# A minibinder against a Bacillota dTTP/UTP pyrophosphatase

The binder covers a surface of this Bacillota dTTP/UTP pyrophosphatase where helices lie beside a strand, presenting aromatic and aliphatic side chains among charged ones. The 64-residue minibinder meets it with helices 1 and 3.

Target sequence: MKKIILASSSPRRKEILEKYNVNFQIIKSHIDEKISIKDDPFQVVMSLAFQKAEDISKGIDYDAIVLAADTVVYMDRVIGKPKDEGDAYRILESLSGKEHLVITGIAIIDTSSKKKIVDYEITKVKFRELQPEKINSYISTGEFKDKAGAYGIQGYGEILVDWIEGPYSNVVGFPIVKIDKLLEKHFSTKIL

Starting binder: MDKLDKFEEKRLKLLSEDDLEKAKELKKELDEFVEENEAEFSEEDKMRVKATRSMIKKMLESEE

Backbone model:
């Protein structure tokens, strides 16, 4: 019904919405994403998602629903994007054979009613045990770049994952089921 | 634990209501619930509490 705005430049999030033939516009937030990263993954993802949605909603003078998300990998602390190949190796090695969480914050703002919802989704991910050669092979694909936890489950990184418990789309970075539920319950709209 | 659902429902509404007194009330209610029940919390329950506390903290930071 209302125009949907995706406040994200993420190709993965765009692809998920396109899959459902949702008519939407992308507007990239220029908010400085520098947040003091502490031990609180929920504050990180929910605050960043909200800041992006709020920044975009302030610049809009028409009726729209603004969607934003932010995703981290968490194992005792927030694990960010790798700085280089060496850092990617250390991150993947630390996840090897262990469980970690993928936590995504979601923000939804209706620009006309001013209704605002911030929520989160969690998926548990178990990595298979990874030998050094497997880690290096994955890094050589280049897929690790710009991804929290140095991997992406939607691509080659699926081969690193033994199992997940929880929504797959959340591991990709856009928990579409939770988003659809929130839209239906609170915003009188839906993805499908 | 289903008893945490009500705290999460209240959390979802905090930003639209922009009411610091409701945020303080939710904090008080949650802290009392945690004190009485945390021995029974699963790891999932602990994470749900942490998420709710994070939003309350965000709301209240405007006073600090």
């Amino acid at each position: 019904m209302k125009k949907i705005i995706l406040a994200s430049s993420s190709p993965r999030r765009k692809e998920i919405l396109e899959k459902y033939n949702v008519n939407f516009q992308i507007i990239k937030s220029h908010i400085d994403e520098k947040i003091s990263i502490k031990d609180d993954p929920f504050q990180v993802v929910m605050s960043l998602a909200f800041q992006k949605a709020e920044d975009i909603s302030k610049g809009i003078d028409y009726d729209a629903i603004v969607l934003a998300a932010d995703t981290v990998v968490y194992m005792d602390r927030v694990i960010g994007k790798p700085k280089d190949e060496g850092d990617a190796y250390r991150i993947l090695e630390s996840l090897s054979g262990k469980e970690h969480l993928v936590i995504t914050g979601i923000a939804i703002i209706d620009t006309s009613s001013k209704k605002k919802i911030v929520d989160y989704e969690i998926t548990k991910v178990k990595f298979r045990e990874l030998q050094p050669e497997k880690i290096n092979s994955y890094i050589s694909t280049g897929e690790f770049k710009d991804k929290a936890g140095a991997y992406g489950i939607q691509g080659y990184g699926e081969i690193l994952v033994d199992w997940i418990e929880g929504p797959y789309s959340n591991v990709v970075g856009f928990p579409i089921v939770k988003i659809d539920k929130l839209l239906e319950k609170h915003f009188s709209t839906k993805i499908l | 634990m289903d008893k945490l659902d009500k705290f999460e429902e209240k959390r979802l509404k905090l930003l639209s209501e922009d009411d610091l007194e409701k945020a303080k009330e939710l904090k008080k209610e949650l802290d009392e619930f945690v004190e009485e029940n945390e021995a029974e919390f699963s790891e999932e329950d602990k994470m749900r509490v942490k998420a709710t506390r994070s939003m309350i903290k965000k709301m209240l930071e405007s006073e600090e």

All structures and binding outcomes here are computational estimates, and none has been measured. Each step mutates the baseline, the best binder so far, and is compared with it. Mutations are carried forward only where stated.

## The two contact helices

Problem 1. How does Met47→Leu, in binder helix 3, fare?

Solution. The calculation strongly disfavors it. Methionine rests against target Phe42, while the leucine variant cannot be placed reliably. A shorter, branched side chain may fit poorly in this baseline.

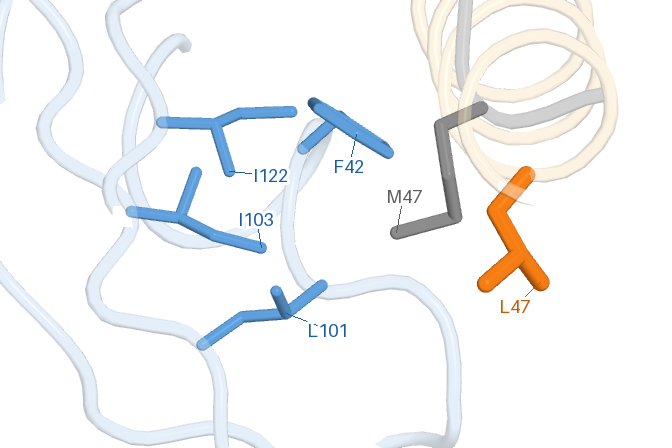
Met47→Leu is overlaid on the earlier pose near target Phe42 and Ile122, with the old side chain gray, the new orange and target residues blue. These views use one predicted model apiece and draw its polar contacts as dashes; the text goes by what most predictions agree on, which may be fewer bonds.

Problem 2. What does Ser16→Tyr do in helix 1?

Solution. Predicted binding is essentially unchanged. Serine grazes target Lys115 and Lys116, whereas tyrosine lies against Lys115 and Ile117. The added packing brings no evident benefit, so serine stays.

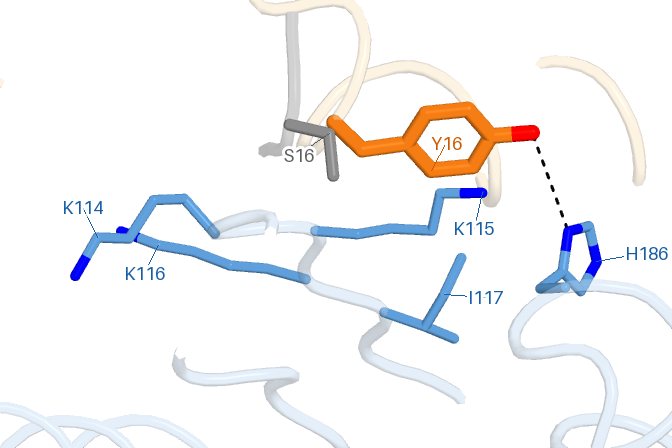
Ser16→Tyr is shown beside target Lys115, Lys116 and Ile117.

Problem 3. What follows from Glu8→Arg in helix 1?

Solution. The variant is predicted to bind more weakly. Glutamate's hydrogen bond to target Tyr120 is lost, and arginine sits near target Lys185, probably repelling it. The binder shifts, and its new contacts, including salt bridges from Asp5 and Arg48 to target Lys185 and Asp119 respectively, apparently fail to compensate.

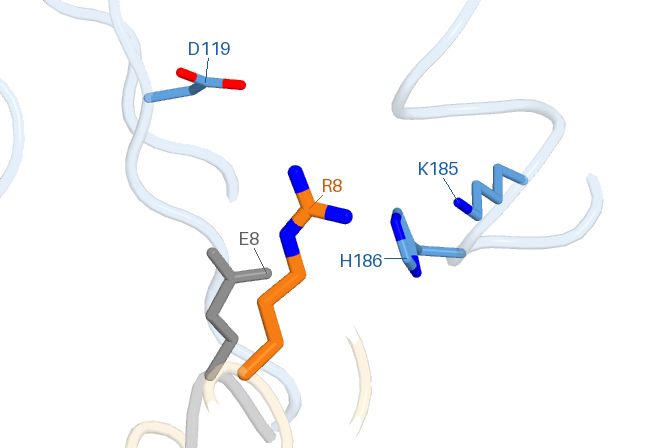
Glu8→Arg appears near target Asp119 and Lys185, with the old binder overlaid on the new pose.

Problem 4. How do Arg53→Gln and Ser54→Arg fare together in helix 3?

Solution. Much weaker binding is predicted, with no dependable pose. Arg53 has no lasting target contact, but Ser54 hydrogen-bonds to target Asp40. Replacing that small donor may be the cost, though neither mutation is tested alone.

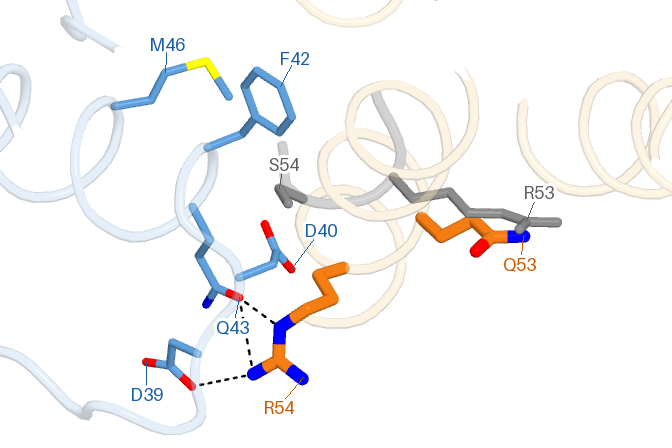
Arg53→Gln and Ser54→Arg are shown with target Asp40, Phe42 and Gln43.

Problem 5. What about Glu8→Ile with Lys50→Leu, one in each helix?

Solution. The pair is heavily disfavored by the calculation, leaving the binder's position uncertain. Isoleucine cannot make Glu8's hydrogen bond to target Tyr120, and leucine replaces a lysine lying against target Phe42. Either could be responsible.

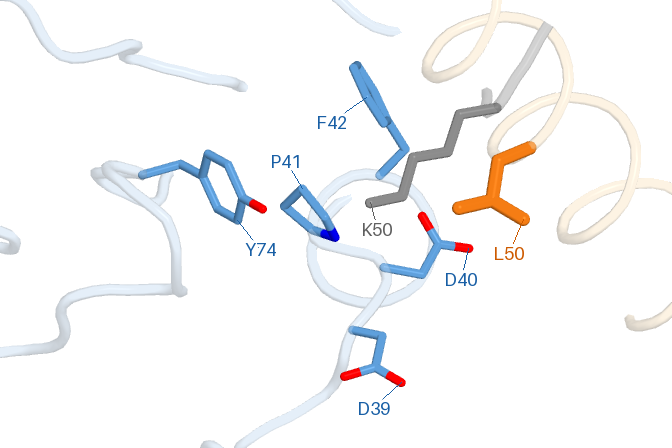
Lys50→Leu is shown near target Asp40, Pro41 and Phe42.

Problem 6. How does Arg11→Phe in helix 1 compare?

Solution. It is predicted to bind far more weakly. Arginine hydrogen-bonds to the target's Val118 backbone, forms a salt bridge with Asp119 and leans on Tyr120. Phenylalanine can supply neither polar interaction, which may explain why no convincing complex emerges.

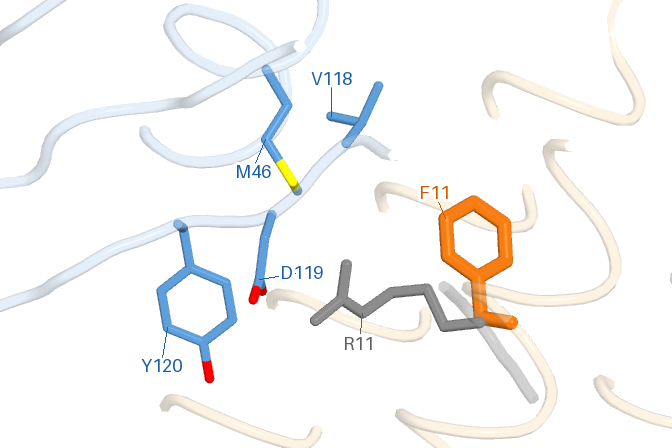
Arg11→Phe is overlaid on the earlier pose beside target Val118, Asp119 and Tyr120.

## Helix 3 and the neighboring face of helix 1

Problem 7. What is the effect of Met47→Phe?

Solution. The calculation disfavors it. Methionine's contact with target Phe42 gives way to an uncertain pose. A rigid ring may adapt less readily than a flexible chain, even beside another aromatic residue.

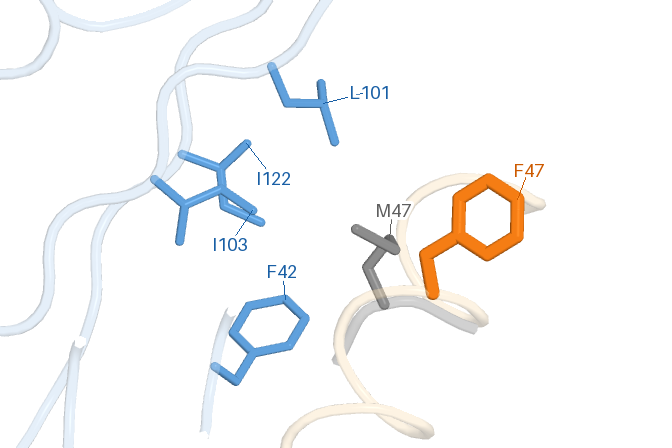
Met47→Phe is overlaid on the earlier pose near target Phe42, Leu101 and Ile122.

Problem 8. What happens with Lys50→Tyr and Ala51→Phe in helix 3?

Solution. Predicted binding weakens sharply, and no reliable arrangement is found. Both original residues touch target Phe42, and alanine also meets target Tyr120. Two added rings may crowd this patch, but their separate effects are unknown.

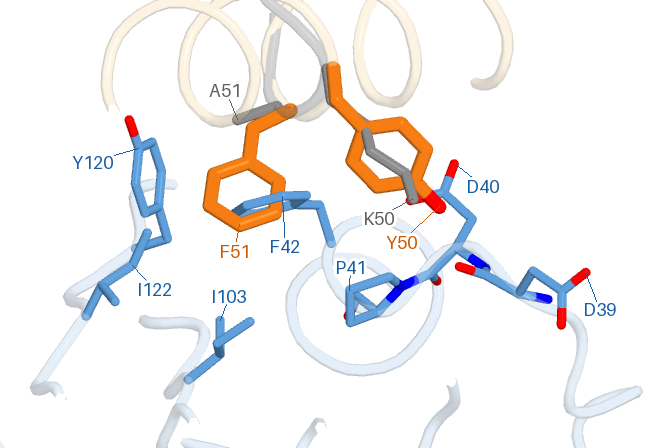
Lys50→Tyr and Ala51→Phe are overlaid on the earlier pose by target Phe42 and Tyr120.

Problem 9. How does Ser16→Met fare?

Solution. Weaker binding is predicted. Serine only brushes target Lys115 and Lys116, yet the methionine variant has no trustworthy pose. Since the larger tyrosine is tolerated, the contacts do not explain this.

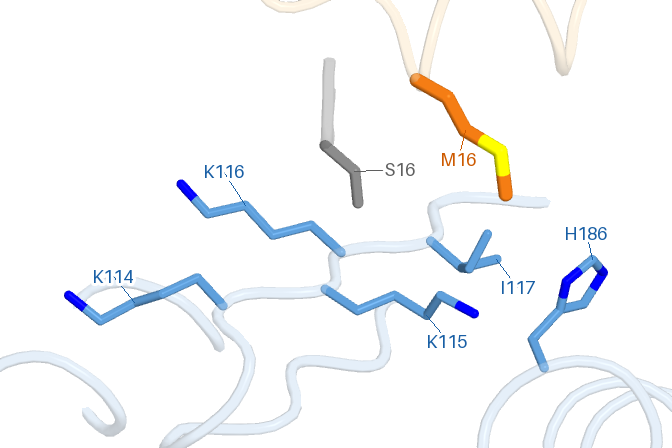
Ser16→Met is overlaid on the earlier pose near target Lys115 and Lys116.

Problem 10. What comes of Leu12→Ser in helix 1 with Ala51→Lys in helix 3?

Solution. The calculation strongly disfavors the pair and cannot settle on a pose. Serine offers little to replace leucine's packing against target Ile117 and Asp119, while lysine brings bulk and charge where alanine meets target Phe42 and Tyr120. Both may contribute.

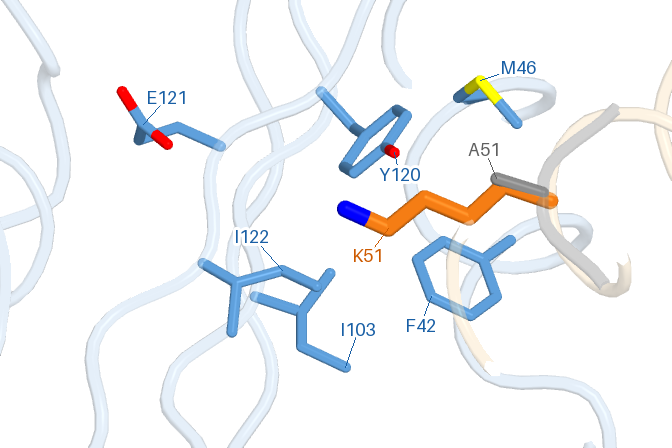
Ala51→Lys is overlaid on the earlier pose among target Phe42, Met46 and Tyr120.

## Polar side chains across the interface

Problem 11. What does Lys50→Gln do?

Solution. The variant is predicted to bind more tightly and becomes the baseline. Both side chains rest on target Phe42, so the contacts offer no clear explanation. A neutral amide may suit this aromatic neighbor better than a charged amine.

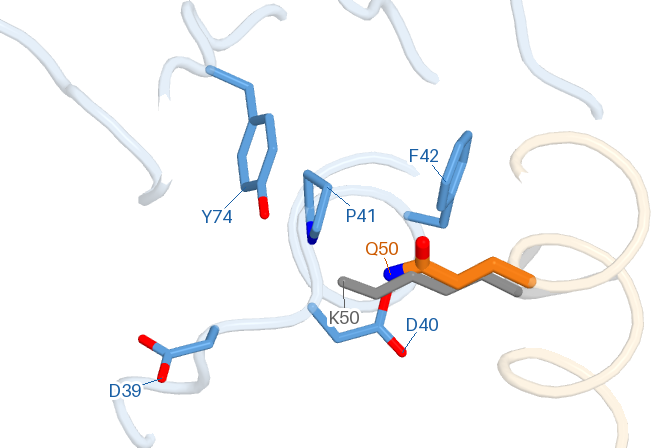
Lys50→Gln is shown beside target Asp40, Pro41 and Phe42.

Problem 12. How does Glu9→Trp in helix 1 compare?

Solution. It is strongly disfavored by the calculation. In this baseline, Glu9 forms a salt bridge with target Lys185. Bulky, uncharged tryptophan cannot replace that pairing, a plausible reason why the variant's placement is unresolved.

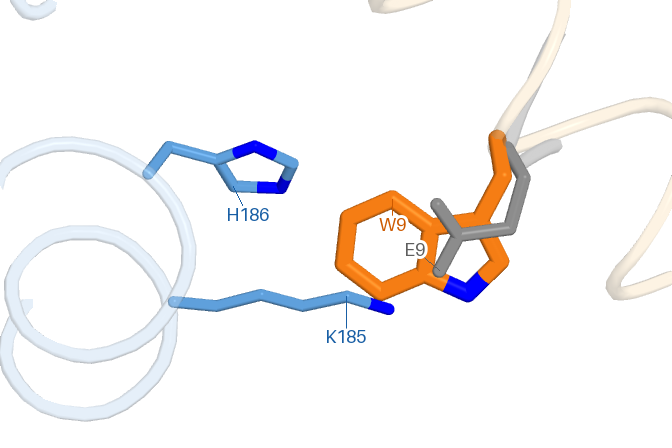
Glu9→Trp is overlaid on the earlier pose near target Lys185 and His186.

Problem 13. What follows from Arg11→His?

Solution. Far weaker binding is predicted, without a credible pose. Histidine is polar but shorter and mostly neutral. Like phenylalanine, it probably cannot engage the target's Val118 backbone and Asp119 together as arginine does.

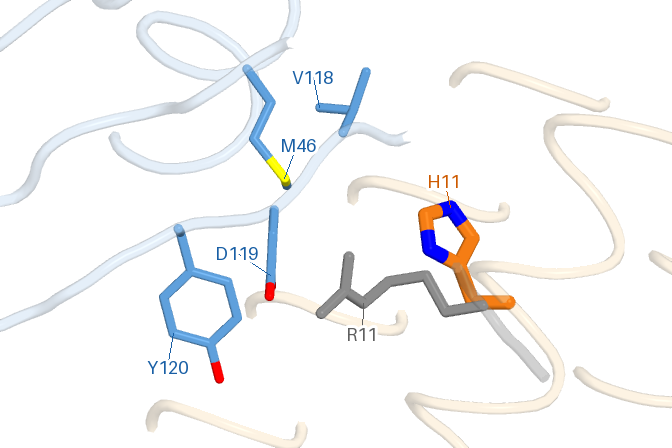
Arg11→His is overlaid on the earlier pose by target Val118, Asp119 and Tyr120.

Problem 14. What is the effect of Lys58→Glu, late in helix 3?

Solution. The calculation favors it, and it joins the baseline. Lysine scarcely reaches target Gln43 and Ser47, whereas glutamate lies against both and accepts a hydrogen bond from Ser47. Binder Met55 also regains its starting contact with target Met46. Closer engagement of this target helix likely helps.

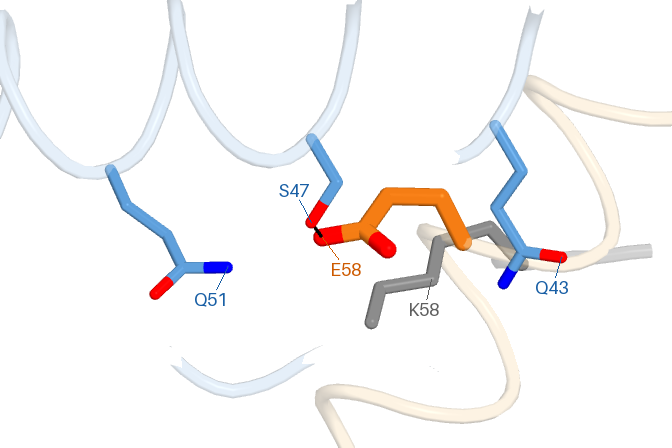
Lys58→Glu is shown with target Gln43, Ser47 and Gln51.

## The hydrophobic center and its borders

Problem 15. How do Ala51→Ile and Met55→Trp fare in helix 3?

Solution. Together they are predicted to weaken binding greatly, and the pose becomes unreliable. Alanine fits against target Phe42 and Tyr120, and methionine against target Met46 and Val118. Enlarging both may overfill the interface, though neither can be singled out.

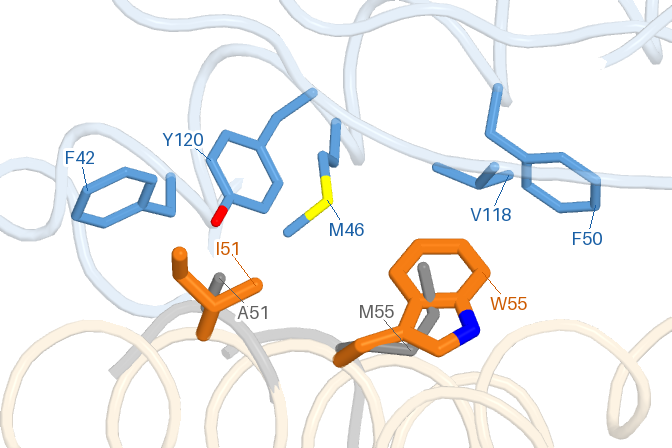
Ala51→Ile and Met55→Trp appear among target Phe42, Met46, Val118 and Tyr120.

Problem 16. What happens with Met55→Phe?

Solution. Tighter binding is predicted, so the mutation is kept. Phenylalanine touches the same target residues, Met46 and Val118. Its broader, less flexible side chain may cover that nonpolar patch more effectively.

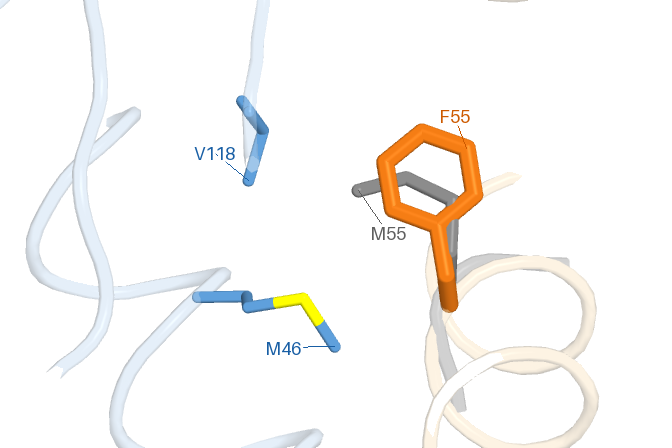
Met55→Phe is shown beside target Met46 and Val118.

Problem 17. What happens with Leu15→Phe in helix 1?

Solution. This mutation is disfavored by the calculation. The ring keeps leucine's contacts with target Phe50 and Val118 and adds Lys116. However, binder Glu9 loses its salt bridge to target Lys185, and binder Ser16 loses the hydrogen bond it now makes to the target's Lys116 backbone. The extra bulk may disturb how helix 1 sits.

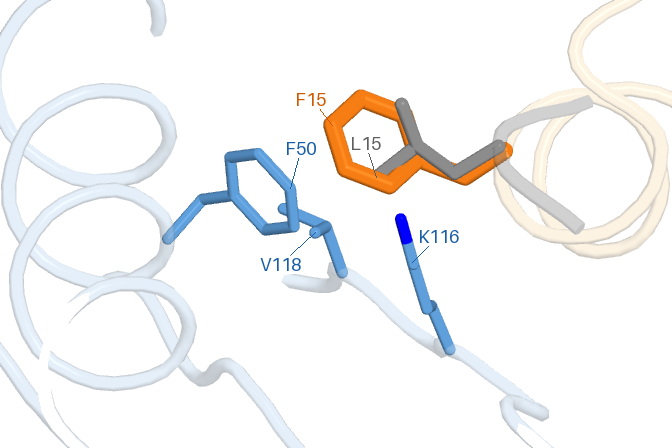
Leu15→Phe is shown with target Phe50, Lys116 and Val118.

Problem 18. What comes of combining Met47→Leu and Glu58→Trp?

Solution. The variant is predicted to bind more tightly, and both mutations are kept. Binder Met47 touches target Ile122 in this baseline, while leucine reaches Phe42 and Leu101 as well. Tryptophan gives up glutamate's hydrogen bonds to target Gln43 and Ser47, but lies against both and adds Phe50. Wider hydrophobic contact may explain the gain, although neither mutation can take sole credit. Leucine's poor showing in step 1 suggests that its effect depends on context, or that tryptophan outweighs it.

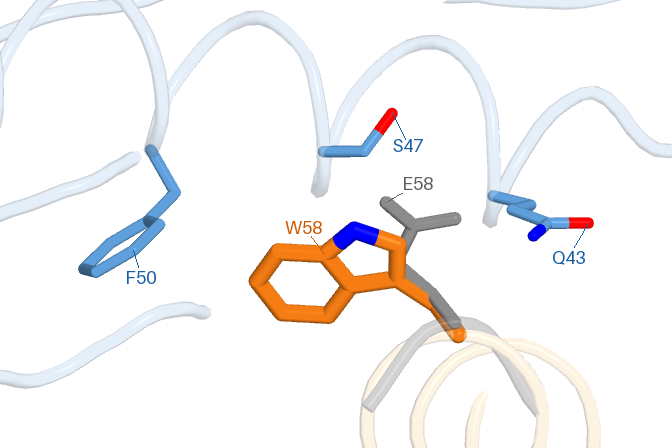
Glu58→Trp is shown beside target Gln43, Ser47 and Phe50.

## The whole interface

The best design overall carries Met47→Leu, Lys50→Gln, Met55→Phe and Lys58→Trp. Its interface is modelled with confidence, and it is predicted to bind much more tightly than the starting binder.

Final binder: MDKLDKFEEKRLKLLSEDDLEKAKELKKELDEFVEENEAEFSEEDKLRVQATRSFIKWMLESEE

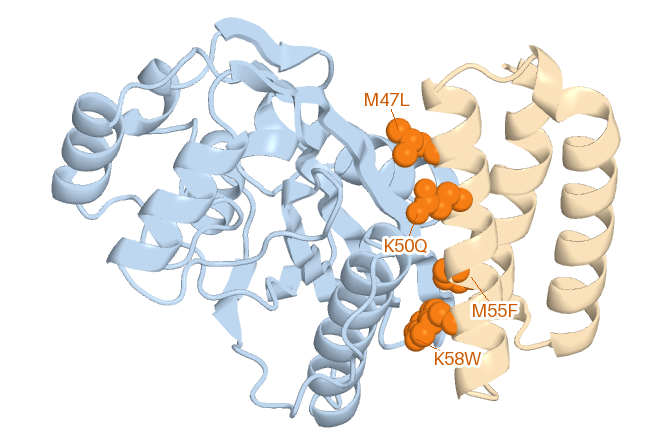
The final complex shows the target in pale blue and the binder in pale orange, with side chains that differ from the start as orange spheres.

On binder helix 1, the predictions favor polar anchors along the target's strand. The clearest is Arg11, whose long, charged side chain engages the Val118 backbone and Asp119. Glutamates suit binder positions 8 and 9, near target Tyr120 and Lys185. Leucines at 12 and 15 supply packing, and serine suffices at 16.

On helix 3, they favor covering the target's nonpolar patch around Phe42, Met46 and Phe50. That means neutral glutamine at binder position 50, phenylalanine at 55, and tryptophan at 58 together with leucine at 47. Small Ala51 and Ser54 appear worth keeping, though that evidence comes only from paired mutations.

The predictions argue against replacing binder Arg11, removing the negative charge at 8 or 9, putting phenylalanine at 15 or 47, or putting methionine at 16.